Tuning a minibinder against a Streptomyces crystallin-like protein

The target is a killer toxin-like beta/gamma crystallin domain-containing protein from Streptomyces, and the sequence used here may be just one domain of it. The binding site spans strands rich in aromatic residues, their neighboring loops and a short helical stretch.

Target sequence: MNGSIARRALRFAGVTGVALAATVATALPAHAINRVDCGERSDFLYFEVDGVNPCFANAGTIDVAIYGVGWMNTGNNEVSFTYRTVLGGPQWDWGRLPKWYAFDLGLASGSPSGKVHKIERITIY

The binder is a 64-residue minibinder that meets this site with two helices and the loop between them.

Starting sequence: ESEEELRERIKKAFADFFDFINKLGTVSDEAKELLNLLIEAYNEGDSELLDEFLKKFEEFKARQ

Structure prediction before any mutation:
Amino acid sequence: MNGSIARRALRFAGVTGVALAATVATALPAHAINRVDCGERSDFLYFEVDGVNPCFANAGTIDVAIYGVGWMNTGNNEVSFTYRTVLGGPQWDWGRLPKWYAFDLGLASGSPSGKVHKIERITIY
Amino acid sequence: ESEEELRERIKKAFADFFDFINKLGTVSDEAKELLNLLIEAYNEGDSELLDEFLKKFEEFKARQ
């Protein structure tokens, strides 16, 4: 369960999960990034928190307030997000992360036992 | 150097780096490049990348 860092999130810059934009111009799919129940699925964007872990699906950008985040996994999504490691600290912008990227954001808290203070914006591509 | 020793060095590097950036109060492009290098060292388990990070981090701190 502790997704080992040695899972070797394959950072192939050349992995192209680009959705074909050749949709017929007569109808554009309406889709927006939204919070979903994680359920039994592992293919959503996932953040570990105390309490109910949020998951996200569908392309788009959403402003959020997710506090106390440890582990994350992008699932079947290319993702960027912004966060602050501490209250009152500067904002970081992480992007563009590949699908199936797993990372312990606790490392990014400035302490081995910490969690990042807050995720503020998410983009799924 | 054992894998465990390298892992502990990398964890300390993350802590030191973010402690410094949080006190500095801004995130420059150079800071982002340093973080990417540290993440690469972590993902690859590569002590040479970590040593490169540590050298560049000291140089970065000296310019602040």
């Amino acid at each position: 369960m502790n997704g080992s860092i040695a899972r070797r999130a394959l950072r192939f810059a050349g992995v192209t999960g680009v959705a074909l934009a050749a949709t017929v111009a007569t109808a554009l799919p309406a889709h927006a990034i939204n919070r979903v129940d994680c359920g039994e699925r592992s293919d959503f964007l996932y953040f570990e928190v105390d309490g109910v872990n949020p998951c996200f699906a569908n392309a788009g950008t959403i402003d959020v307030a997710i506090y106390g985040v440890g582990w994350m996994n992008t699932g079947n999504n290319e993702v960027s997000f912004t966060y602050r490691t501490v209250l009152g600290g500067p904002q970081w912008d992480w992007g563009r992360l590949p699908k199936w990227y797993a990372f312990d954001l606790g490392l990014a808290s400035g302490s081995p036992s910490g969690k990042v203070h807050k995720i503020e914006r998410i983009t799924i591509y | 150097e054992s894998e465990e020793e390298l892992r502990e060095r990398i964890k300390k590097a993350f802590a030191d780096f973010f402690d410094f950036i949080n006190k500095l109060g801004t995130v420059s492009d150079e800071a982002k490049e340093l973080l990417n290098l540290l993440i690469e060292a972590y993902n690859e388990g590569d002590s040479e990348l970590l040593d490169e990070f540590l050298k560049k981090f000291e140089e970065f701190k000296a310019r602040q």

The structures here are computed, so every effect on binding is a prediction rather than a measurement. Each step mutates the best design so far, called the reference, and is compared with it.

Step 1 makes two mutations in the binder's second helix, L35Q and I39F. L35 rests against the target's W92 and W94, and I39 against its W94 and F103. The pair is predicted to stabilize the complex and enters the reference.

Q35 still touches target W92 and adds hydrogen bonds to Y83 and the backbone of D93, while F39 keeps the isoleucine's partners. The binder also shifts, bringing its A31, K32 and N43 to the target's W92, D93 and Y101, respectively. Both the hydrogen bonds and the larger ring could help, but this step cannot separate them.

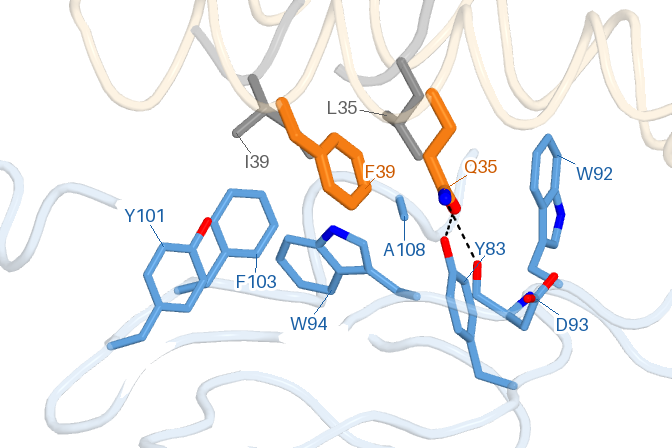
L35Q and I39F near target Y83, W92, D93, W94 and F103, with old side chains in gray, new ones in orange and target residues in blue. Only one of the repeated predictions is pictured each time, with dashes for its possible hydrogen bonds; some don't hold up in repeat predictions, and the text doesn't count them.

Step 2, Q35N, shortens the glutamine that reaches the target's Y83, W92 and D93 by one methylene. This is predicted to destabilize the complex greatly, and no reliable binding arrangement emerges. Asparagine has the same amide, so the likely trouble is reach. Q35 stays.

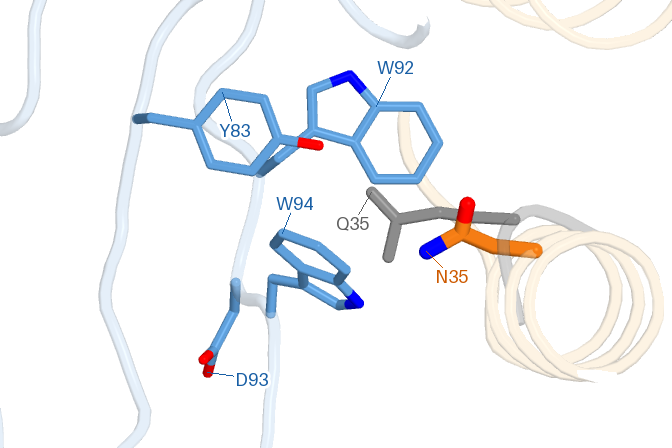
Q35N with target Y83, W92, D93 and W94.

Step 3 moves along the second helix to N43S, where the asparagine touches and hydrogen-bonds to target Y101. The prediction is a large stabilization of the complex, and S43 is carried forward. Serine bonds to the same tyrosine, so the contacts alone do not explain the gain. A smaller side chain may simply make that bond with less strain.

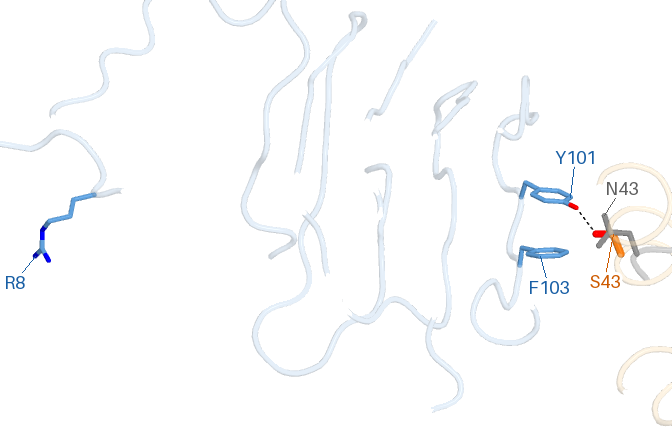
N43S with target R8, Y101 and F103.

Step 4 is V27P, in the binder's loop, where valine lies against the target's P90 and W92. Proline is predicted to destabilize the complex severely and is dropped. The binder's position becomes uncertain, perhaps because proline restricts the backbone and removes an amide hydrogen, changing how the loop turns.

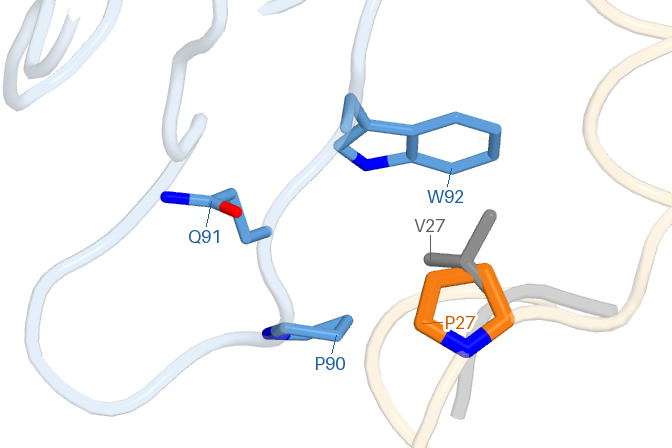
V27P laid onto the reference pose, with target P90, Q91 and W92.

Step 5 combines F14Y in the first helix with F39M in the second. F14 contacts target F103 and L107, and F39 contacts target W94 and F103. Together they are predicted to strongly destabilize the complex, so neither is kept. There is no dependable pose to inspect. A buried hydroxyl at 14, the loss of a flat ring at 39, or both could be responsible.

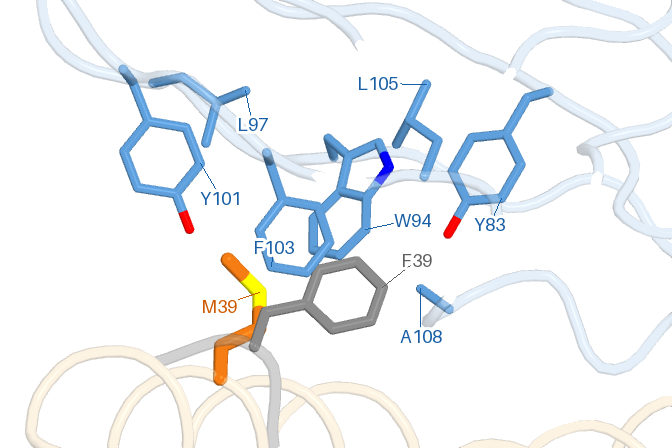
F39M with target Y83, W94, Y101 and F103.

Step 6, A15Q, lengthens a first-helix alanine that has no consistent contact with the target. A large destabilization is predicted, and alanine remains. The glutamine does touch target G110 and hydrogen-bonds to its backbone, which leaves the result unexplained. One possibility is that ordering a flexible side chain and stripping away its water cost more than the bond returns.

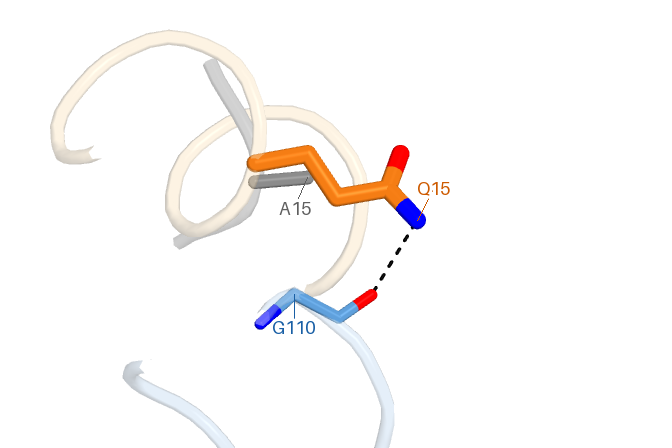
A15Q beside target G110.

In step 7, F14D puts aspartate in place of the ring that meets target F103 and L107. It is predicted to destabilize the complex sharply, and the model cannot place the binder with confidence. A short, charged side chain probably gives up nonpolar packing while paying to leave water. The reference keeps F14.

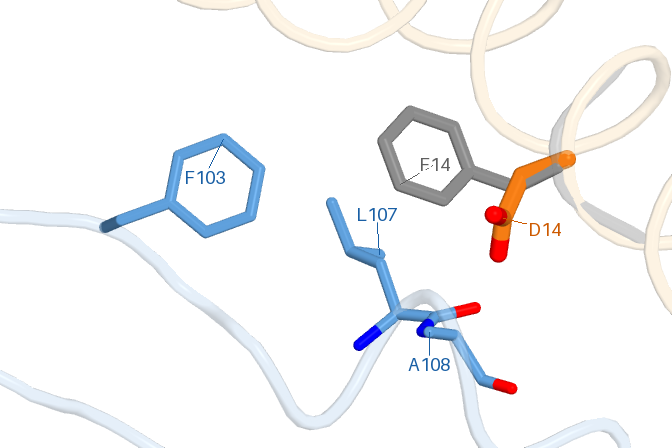
F14D laid onto the reference pose, with target F103, L107 and A108.

Step 8 tries A31L in the second helix, where the alanine's methyl group sits against target W92. Leucine is predicted to be strongly destabilizing and is set aside. No clear pose results, but a reasonable guess is that the helix passes too close to the tryptophan to fit a bigger group.

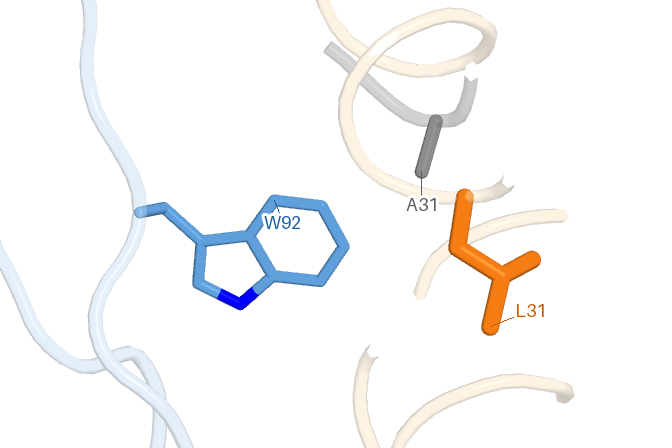
A31L beside target W92.

Step 9, Q35L, restores the starting leucine. In the current reference, Q35 touches target W92 and W94 and hydrogen-bonds to Y83 and the D93 backbone. The reversal is predicted to destabilize the complex substantially, so Q35 stays.

Leucine holds on to target W92 alone, and the binder's A31 loses its contact with that ring. Because F39 is unchanged, this step isolates the glutamine's value in this background, which likely comes from polar bonds that a leucine side chain cannot make.

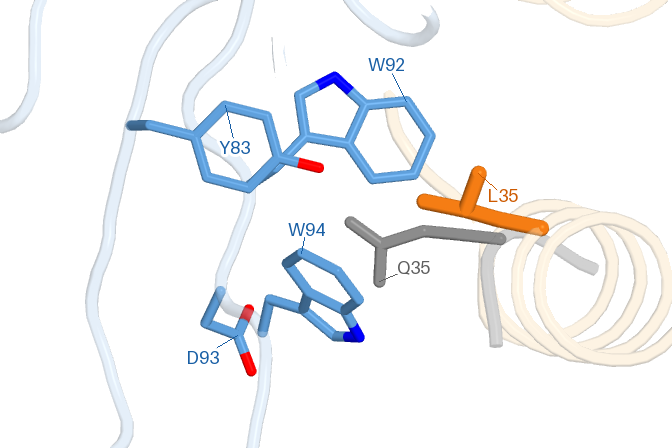
Q35L with target Y83, W92, D93 and W94.

Step 10, Y42F, removes the hydroxyl from a second-helix tyrosine lying against target F103, D104 and L107. The complex is predicted to be much less stable, and Y42 is retained.

F42 keeps target F103 and L107 but trades D104 for A108. The binder's F14 and F39 also reach target A108, and its F18 reaches target S109, so added contacts need not mean a better design. The hydroxyl may suit the polar edge near target D104, though no hydrogen bond is seen there.

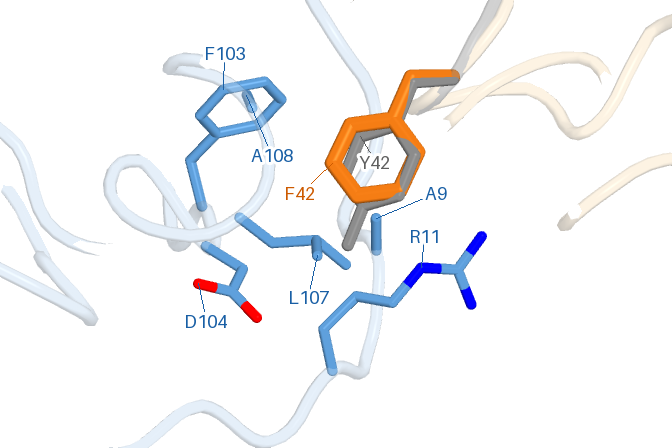
Y42F with the old binder laid onto the new pose, near target F103, D104, L107 and A108.

Step 11 is F18M, at a first-helix position that touches target T85, W92 and A108. Methionine is predicted to destabilize the complex markedly and is not adopted. The binding mode is no longer well defined. Although both residues are hydrophobic, a flexible chain probably cannot replace a broad, rigid ring against the tryptophan.

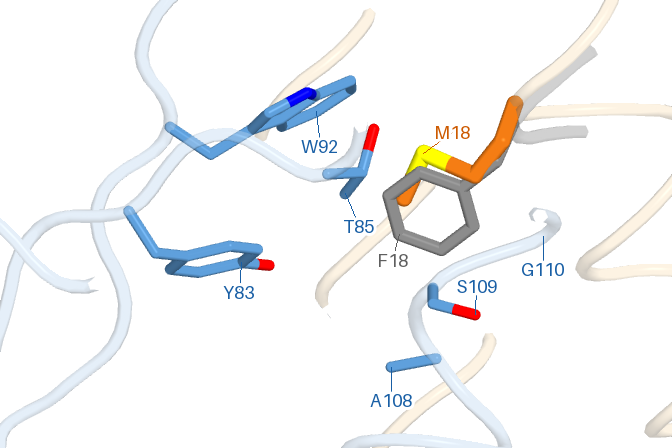
F18M with target T85, W92, A108 and G110.

Step 12 makes K32Q in the second helix, where lysine leans on target D93 and forms a salt bridge with it. This mutation is predicted to stabilize the complex, giving a new reference.

Q32 stays against target D93 and now hydrogen-bonds to its backbone, while the binder's F39 gains contact with target Y83. Exposed salt bridges often contribute little because water competes for both charges, and a backbone bond may position the helix more precisely.

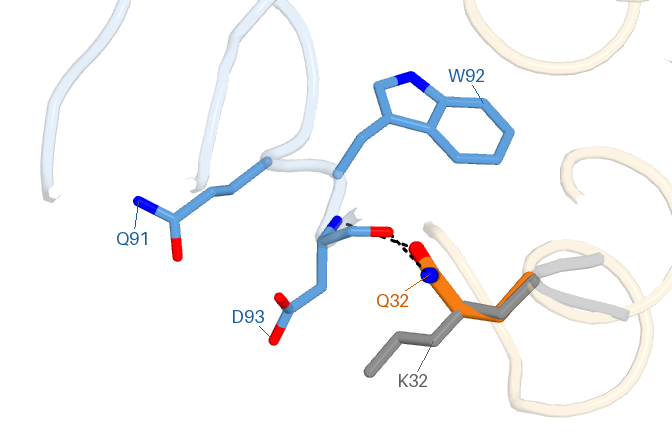
K32Q with target Q91, W92 and D93.

Step 13, F39I, returns the starting isoleucine to a position now touching target Y83, W94 and F103. The predicted effect is a major destabilization, so F39 stays.

Isoleucine reaches only target W94. Elsewhere, binder A31 leaves target W92, binder Q35 loses its bond to the D93 backbone, and binder S43 no longer nestles against Y101. This isolates the other mutation from step 1 and suggests that the ring helps seat the whole helix.

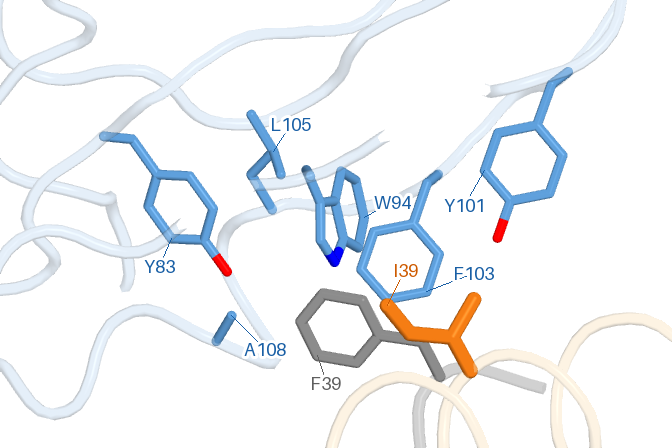
F39I with target Y83, W94, Y101 and F103.

Step 14, Q35A, trims the side chain that touches target W92 and bonds to Y83 and the D93 backbone. Alanine is predicted to greatly destabilize the complex and is discarded. It still meets W92, but the hydrogen bonds vanish and binder F39 loses target Y83. As with leucine, nonpolar contact alone seems insufficient.

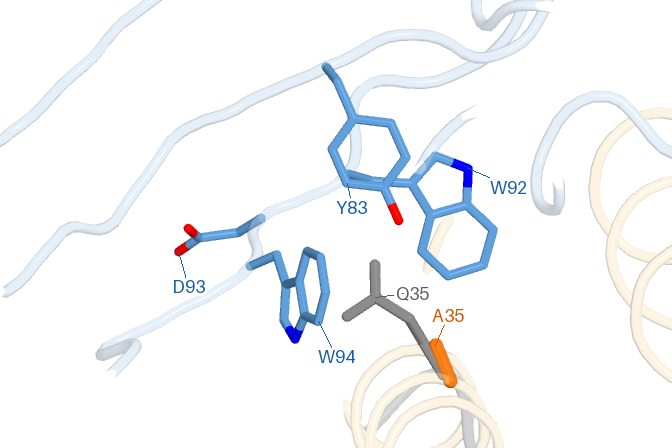
Q35A with target Y83, W92, D93 and W94.

Step 15 pairs V27F with Q35F. The valine contacts target P90 and W92, and the glutamine engages target Y83, W92 and D93. These mutations are predicted to destabilize the complex heavily, leaving the reference unchanged. No trustworthy pose is found. F35 cannot make the glutamine's hydrogen bonds, and either ring might crowd the interface, but their effects cannot be told apart.

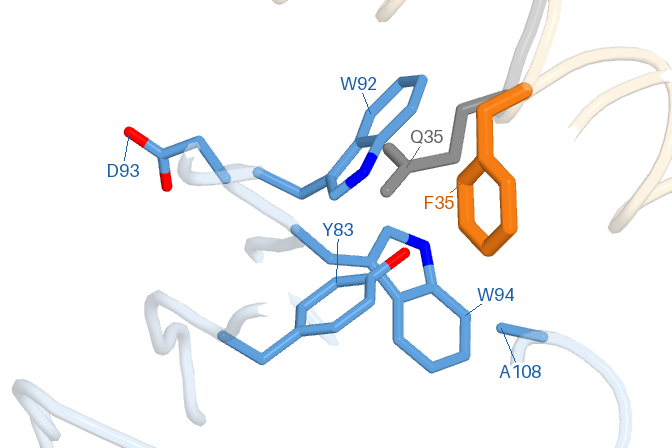
Q35F laid onto the reference pose, with target Y83, W92, D93 and W94.

Step 16, V27M, puts a longer, unbranched side chain in place of the loop valine beside target P90 and W92. A strong destabilization of the complex is predicted, and valine is kept. The binder again lacks a settled placement. Taken with the other mutations here, this suggests that the loop prefers valine's compact, branched shape.

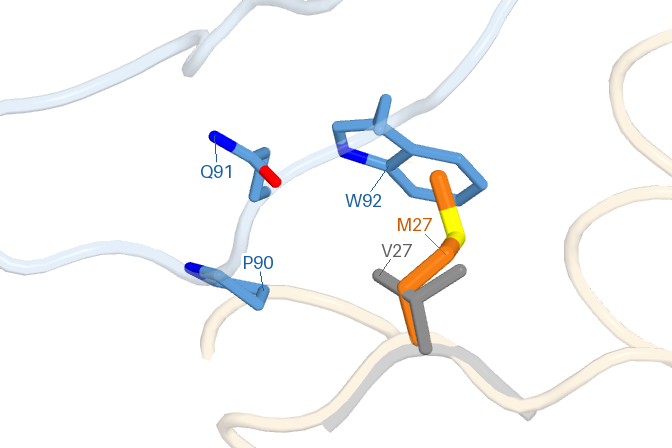
V27M laid onto the reference pose, with target P90, Q91 and W92.

The best design overall is the reference from step 12, carrying K32Q, L35Q, I39F and N43S. It is predicted to form a much more stable complex than the starting design, and its interface is modeled with confidence.

Final sequence: ESEEELRERIKKAFADFFDFINKLGTVSDEAQELQNLLFEAYSEGDSELLDEFLKKFEEFKARQ

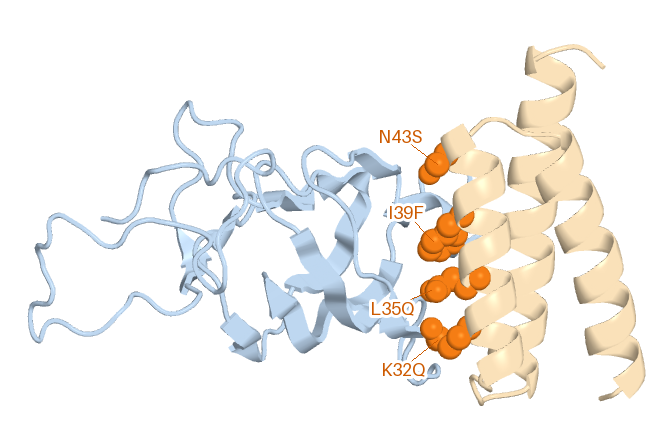
The whole final complex, with the target in pale blue, the binder in pale orange and side chains that differ from the start as orange spheres.

Against this target, the predictions favor a closely fitted nonpolar surface. The binder's F17, F18, I21, V27 and A31 gather around target W92, with a ring preferred at 18, valine at 27 and a small side chain at 31. Binder F39 covers target Y83, W94 and F103, while F14 and Y42 meet target L107, with phenylalanine favored at 14 and tyrosine at 42. The binder's F17 and I21 are untested, as is N22, which hydrogen-bonds to target T85.

The predictions also favor neutral polar side chains of suitable length on the binder: glutamine at 35 for target Y83 and the D93 backbone, glutamine at 32 for that same backbone, and serine at 43 for target Y101. They argue against shortening 35 or making it nonpolar, giving up the rings at 18 and 39, removing the hydroxyl at 42, placing aspartate at 14, using proline or methionine at 27, and enlarging the alanines at 15 and 31.